Biochemist: The target is a DUF4019 domain-containing protein from Burkholderia ubonensis.

Target sequence: MNKTAFKTKIGMLCMSLLIALPALADSSASADALLNSASTLLQRIDAGRDDELWKSTAEFVRSTMSQEKFSSAIKQARQSVGAVAKRSWASVSRLEFAAGGAVPKGLYANIDFATTLADGRIVYELVSLKQGDDGQWYLTGYQPRLPKIEKGVSP

Starting minibinder: MKAKDYDEDTKLTEDEIEEKISGLFFFILLELEEKLKKKGATEKEIEEAYNKFMEKMKSQVKVEWKFKKKED

Predicted complex (target, then binder):
Amino acid sequence: MNKTAFKTKIGMLCMSLLIALPALADSSASADALLNSASTLLQRIDAGRDDELWKSTAEFVRSTMSQEKFSSAIKQARQSVGAVAKRSWASVSRLEFAAGGAVPKGLYANIDFATTLADGRIVYELVSLKQGDDGQWYLTGYQPRLPKIEKGVSP
Amino acid sequence: MKAKDYDEDTKLTEDEIEEKISGLFFFILLELEEKLKKKGATEKEIEEAYNKFMEKMKSQVKVEWKFKKKED
Repeated sequence: MNKTAFKTKIGMLCMSLLIALPALADSSASADALLNSASTLLQRIDAGRDDELWKSTAEFVRSTMSQEKFSSAIKQARQSVGAVAKRSWASVSRLEFAAGGAVPKGLYANIDFATTLADGRIVYELVSLKQGDDGQWYLTGYQPRLPKIEKGVSP
Repeated sequence: MKAKDYDEDTKLTEDEIEEKISGLFFFILLELEEKLKKKGATEKEIEEAYNKFMEKMKSQVKVEWKFKKKED
């Protein structure tokens, strides 16, 4: 897949040309946008910016729980991590779900961050997102994990 | 920060699919667990509900891919 020659004509015409963009050239641009969105969400989680985070959360999640429960869950999960020194994304996974199930159809993604704590330990933070109808990525989950078997088998 | 420098053709294993589904629906699963605990569900009943949810989501998954950052 070549990222070159990709052109977004958002002027007068690109509104009706959506079919070509998401399917062909966008795996690279889509991945960059995804990684940027996940990083922004993590910054908001770090800062405790609950209102901004709530507005960046997928609608089906927001219809499932109150903002208060959402904020509490995020704070609790984030507190389990402790002081962060740096983050580096480690893997991206994409899952597409069909219609007719318990969750909205569409494209979902996980980004796993290898996060170095201030004390030098490495933990993993899984940031999970769904692509909305507007093409933007919305939060669906945040799950920090200690390396359960950090020596488990690498692939 | 470019994802295309990684292997896009790697498919998720069964265990990886479950891990990723649990992450994607983290908040839904939290709400499910809380609801069941308030009803007095045992740990086993909560595990059964989780497994049913997971089986449902696995049946709904059409495509799954992963990319890893450049290997060590």

Structural biologist: All structures and binding outcomes here are computed predictions, not measurements.

Biochemist: Any binding penalty from changing the binder by M1→F, A3→V and V63→P?

Structural biologist: None is predicted, and no bonus either. F1 trades target L35 and W89 for S30 and R94, while V3 settles against target A31 and W89. Proline has no amide hydrogen, and position 63 loses its backbone hydrogen bond to target E96. Gains and losses may cancel, and the starting design remains our reference.

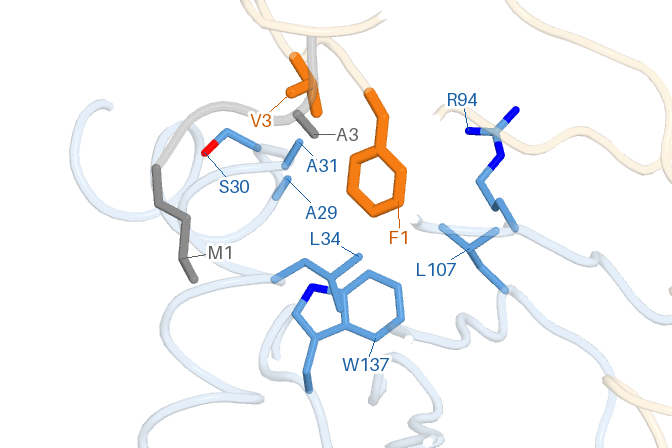
M1→F and A3→V near target S30, A31 and R94, with the old binder overlaid on the new pose, old side chains gray, new ones orange and target residues blue. Throughout, dashed lines are the polar contacts of just the one model drawn; the text counts only contacts that most of the models share.

Biochemist: Is binding enhanced by L24→R?

Structural biologist: No, predicted binding is greatly diminished. Binder L24 nestles among target L95, F97, Y108, N110 and S128. The arginine variant cannot be placed reliably, but burying a charge in this largely hydrophobic pocket is probably costly.

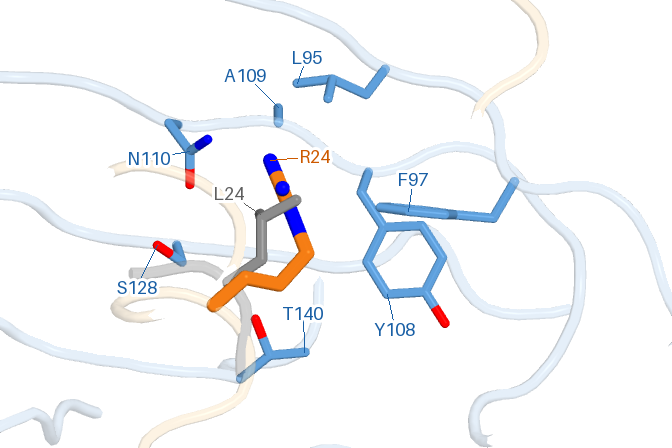
L24→R amid target L95, F97 and Y108.

Biochemist: Does binding rise after K69→R?

Structural biologist: Yes, it rises sharply in the prediction, making this the new reference. This binder loop residue keeps its packing against target W89 and A90 and its backbone bond to A90, but loses a hydrogen bond to S88. Arginine's flat guanidinium may suit tryptophan, though the contacts hardly explain so large a gain.

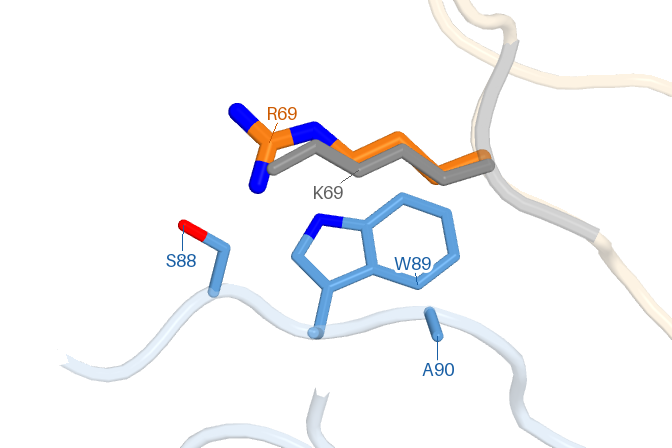
K69→R beside target S88, W89 and A90.

Biochemist: Is it correct that the variant with L30→W, E31→R and K68→H outperforms the reference?

Structural biologist: No, it is predicted to underperform. In the binder's first helix, W30 rests more fully on target M65 and A73, and on the strand H68 meets target S91. However, R31 gives up the salt bridge to target K69. That charge reversal may outweigh the added packing, though its effect isn't isolated.

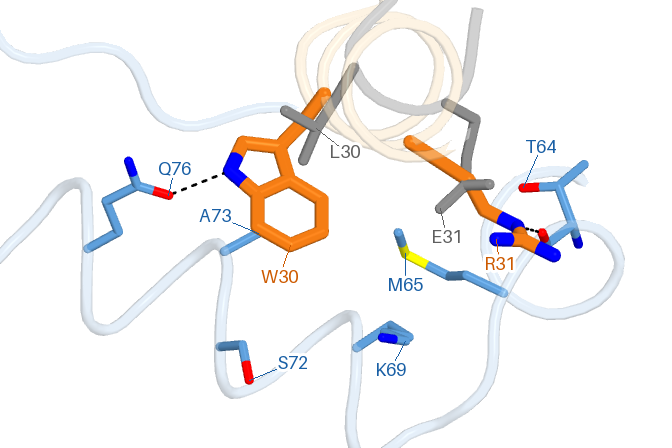
E31→R and L30→W near target T64, M65, K69 and A73.

Biochemist: Would L24→I, E64→R and F67→K hurt the binder's grip?

Structural biologist: Yes, they are expected to weaken it. I24 stays in the pocket, touching target L95 instead of F97. On the strand, R64 loses the salt bridge and backbone bond to target R94, and K67 loses the ring's packing against target S27, S28 and A31. Any of these could contribute.

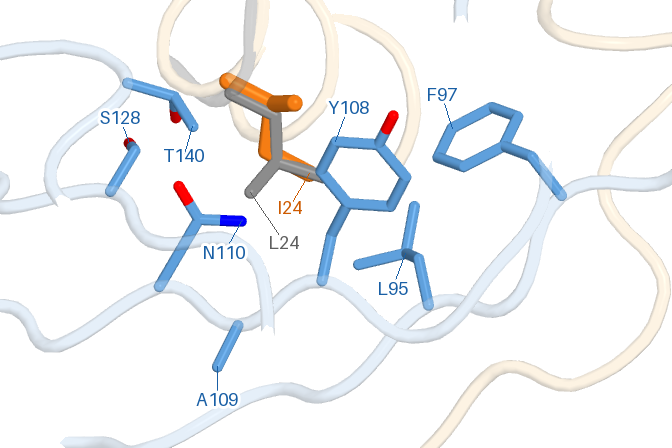
L24→I among target L95, F97, Y108 and N110.

Biochemist: Any penalty from F25→Y, E64→D and K66→M?

Structural biologist: None in the prediction, and no bonus, so the reference stands. Y25 keeps an aromatic ring against target F60, F97, V103 and Y108. D64 preserves the salt bridge to target R94, and M66 still lies against target S93. Similar chemistry appears to do the same job.

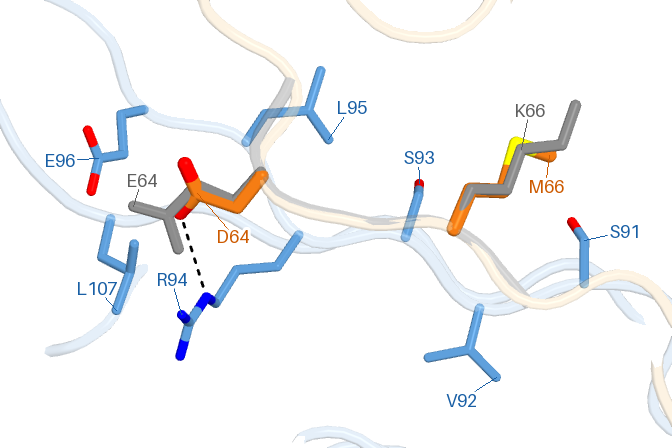
E64→D and K66→M alongside target S93, R94 and E96.

Biochemist: Does Q60→P enhance binding?

Structural biologist: No, modelled binding is much diminished. At the end of the binder's second helix, proline keeps the backbone bond to target A98 but loses glutamine's hydrogen bond to the A99 backbone. That seems too little to explain the drop, so proline's rigid ring may also strain the helix end.

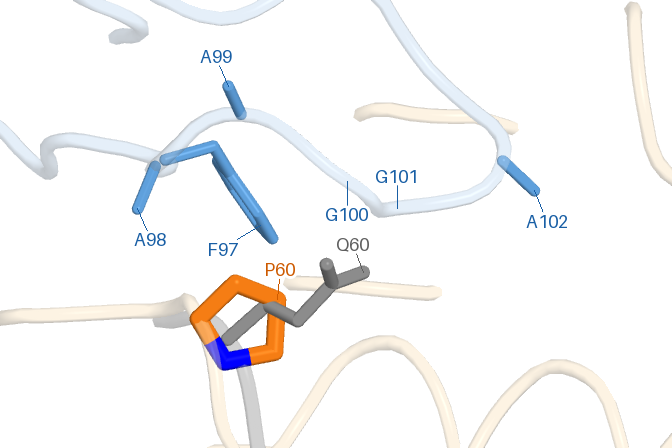
Q60→P beside target A98 and A99.

Biochemist: Tell me whether binding rises after Q60→M, F67→Y and K68→R.

Structural biologist: No, predicted binding stays flat, and the changes are dropped. M60 keeps the backbone bond to target A98 and lies against A99 and G100, perhaps offsetting the lost side-chain hydrogen bond. Y67 retains the backbone pairing with target V92, while position 68 only grazes the target either way.

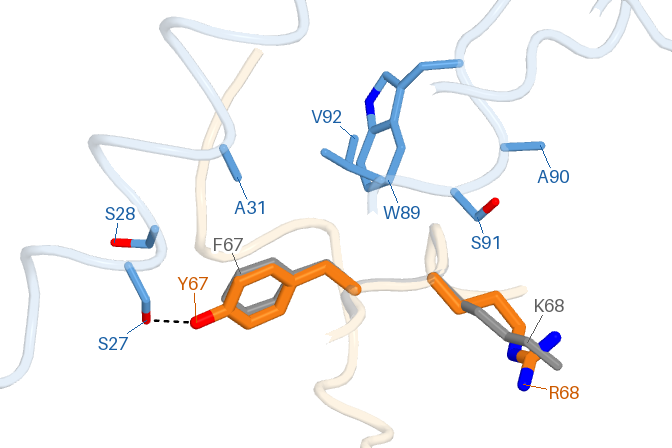
F67→Y and K68→R near target S27, A31, S91 and V92.

Biochemist: Is it fair to say that F25→V, Q60→Y and R69→L together beat the reference?

Structural biologist: No, the variant falls far short in the prediction, and its pose shifts. V25 seems too small to reach target F60, F97 and Y108 as phenylalanine does, and L69 loses the backbone bond to target A90. Y60 adds packing along the target loop from A98 to G101, apparently without compensating. The individual effects can't be separated.

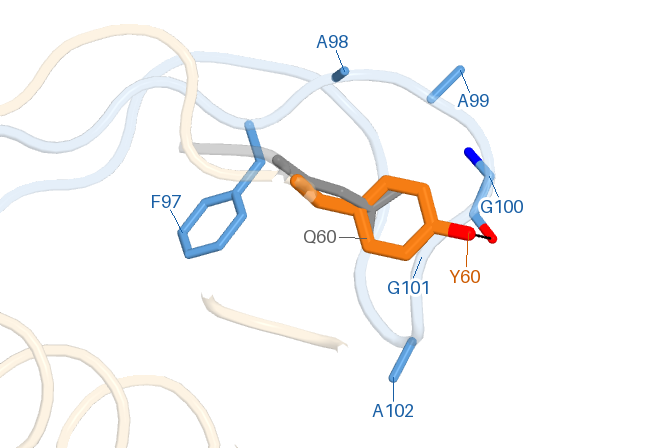
Q60→Y along target A98, A99, G100 and G101.

Biochemist: Would G23→N, M57→L and W65→N hurt the grip?

Structural biologist: No, they are predicted to improve it, and this becomes the reference. Where glycine offers only a backbone bond, N23 hydrogen-bonds to target S128 and the L126 backbone and fits against L126 and G141. L57 keeps target V103 but leaves F97. N65 sheds tryptophan's broad packing yet retains the backbone bond to target R94. Asparagine's added reach at 23 is a plausible but unproven cause.

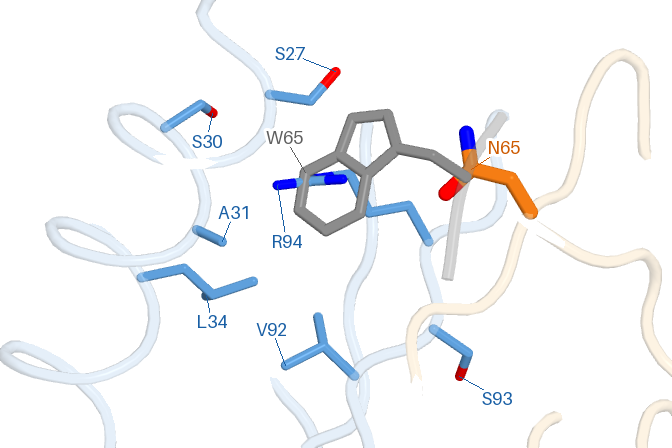
W65→N near target S27, A31, V92 and R94.

Biochemist: Any penalty from Q60→P in this new background?

Structural biologist: Yes, a large predicted penalty, with a shifted pose. Here binder Q60 hydrogen-bonds to the backbones of target A98, A102 and V103. Proline loses those bonds and lies against target L95 and F97. Its cost in both backgrounds suggests that it cannot support the fit against this target loop.

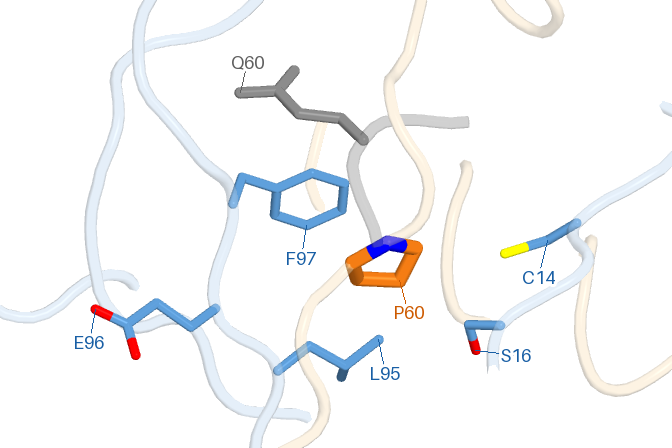
Q60→P near target L95 and F97, with the old binder overlaid on the new pose.

Biochemist: Is binding enhanced by L24→F, E34→M and K62→L?

Structural biologist: No, computed binding is greatly diminished. F24 still occupies the pocket, gaining target L95 and A109 but losing S128. M34 and L62 forfeit salt bridges to target K69 and E96, respectively, and binder E19 and K20 lose theirs too. The bulkier ring may nudge the helix, but the lost charges could also matter.

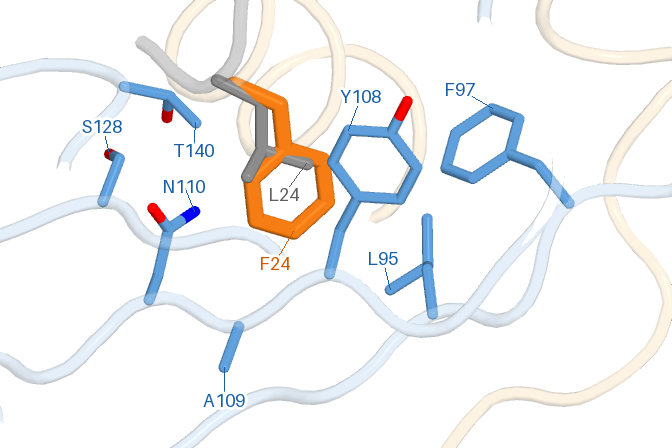
L24→F among target L95, F97, Y108 and A109.

Biochemist: Does binding rise after K20→E, F26→Q and V63→K?

Structural biologist: Yes, it rises in the prediction, and all three join the reference. Binder K20 forms a salt bridge with target D112 but sits near the like-charged R145; E20 instead hydrogen-bonds to target S93 and N110. F26 has no consistent partner, whereas Q26 bonds to the target's Y142 backbone and rests on Q143. K63 keeps the backbone bond to target E96. Better polar matching along the helix may explain the joint gain.

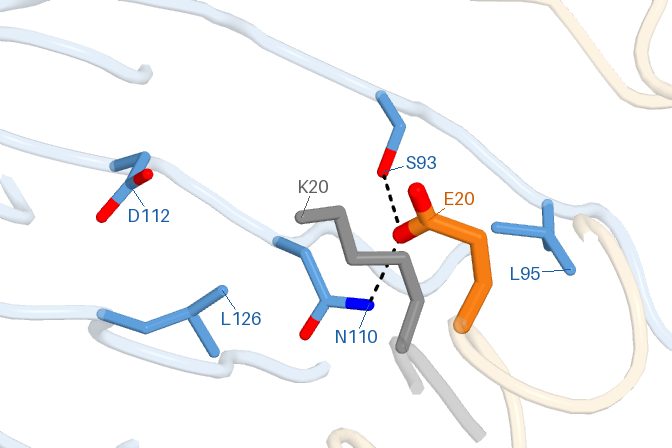
K20→E near target S93, L95, N110 and D112.

Biochemist: Is it correct that F53→Y, N65→S and R69→G outperform that reference?

Structural biologist: No, predicted performance is on par, so they aren't kept. Y53 still touches target A102, while S65 and G69 preserve backbone bonds to target R94 and A90. Glycine gives up the packing on target W89 with no net cost here, which cautions against treating arginine's contact as essential.

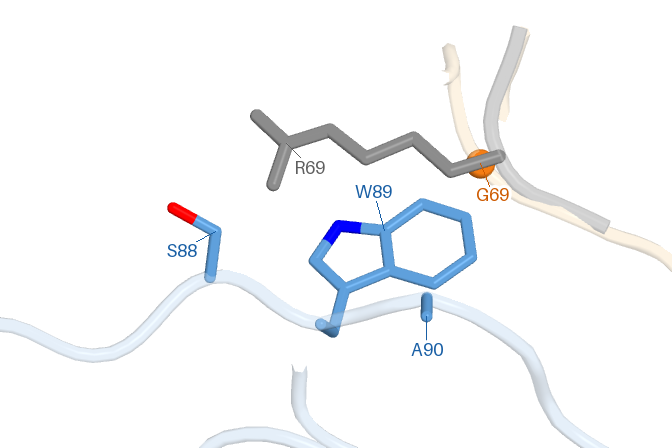
R69→G beside target S88, W89 and A90.

Biochemist: Would Q60→S, V61→A and R69→K loosen the grip?

Structural biologist: Yes, they are expected to weaken binding. S60 keeps the backbone pairing with target A98 but seems too short for glutamine's bonds to A102 and V103. A61 loses target L95, and binder K69 regains its bond to target S88. Trimming the side chains at 60 and 61 may hurt, but so may undoing the earlier arginine change.

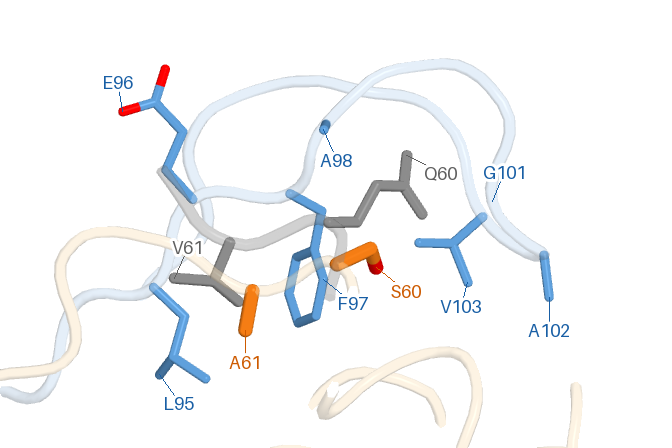
Q60→S and V61→A near target L95, F97, A98 and V103.

Biochemist: Any penalty from E34→H?

Structural biologist: None is predicted, nor any bonus, so E34 stays. Histidine loses the salt bridge to target K69 and only brushes that residue. This ion pair therefore looks dispensable, perhaps because binder E31 also pairs with that lysine.

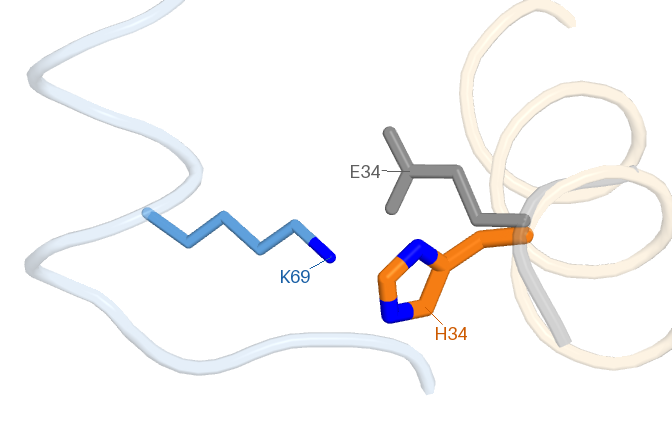
E34→H beside target K69.

Biochemist: Which design comes out best overall?

Structural biologist: The one carrying K20→E, G23→N, F26→Q, M57→L, V63→K, W65→N and K69→R. Its predicted binding is far better than the starting design's, and its interface is modelled with confidence.

Final sequence: MKAKDYDEDTKLTEDEIEEEISNLFQFILLELEEKLKKKGATEKEIEEAYNKFMEKLKSQVKKENKFKRKED

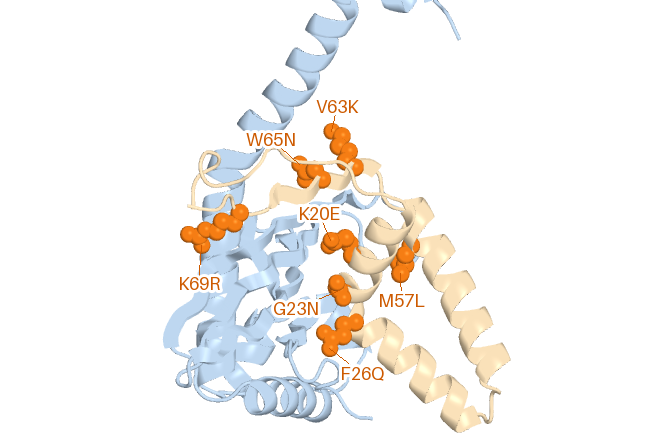
The whole final complex, with the target pale blue, the binder pale orange and side chains that differ from the start as orange spheres.

Biochemist: So what does this target want from a binder?

Structural biologist: The predictions favor a helix with a hydrophobic center: leucine at 24 against target L95, F97 and Y108, an aromatic ring at 25 against target F60 and V103, and F27, never varied, against target M65, F70 and I74. Around it they favor the hydrogen-bonding side chains of binder E20, N23 and Q26, though each arrives with other changes. An acid facing target K69 seems more useful at 31 than at 34.

They also favor glutamine at binder 60 to engage the target's A98 to V103 loop, with methionine apparently tolerated. Binder residues 62 to 69 pair through their backbone with the target strand from E96 to A90. Side chains at 63 and 65 can vary, and arginine is preferred to lysine at 69, although glycine holds up in one combination.

The clearest things to avoid are arginine at 24 and proline at 60. On weaker evidence from combined changes, the predictions also disfavor reshaping L24, shrinking F25, and placing positive charges at 31 or 64, opposite target K69 and R94.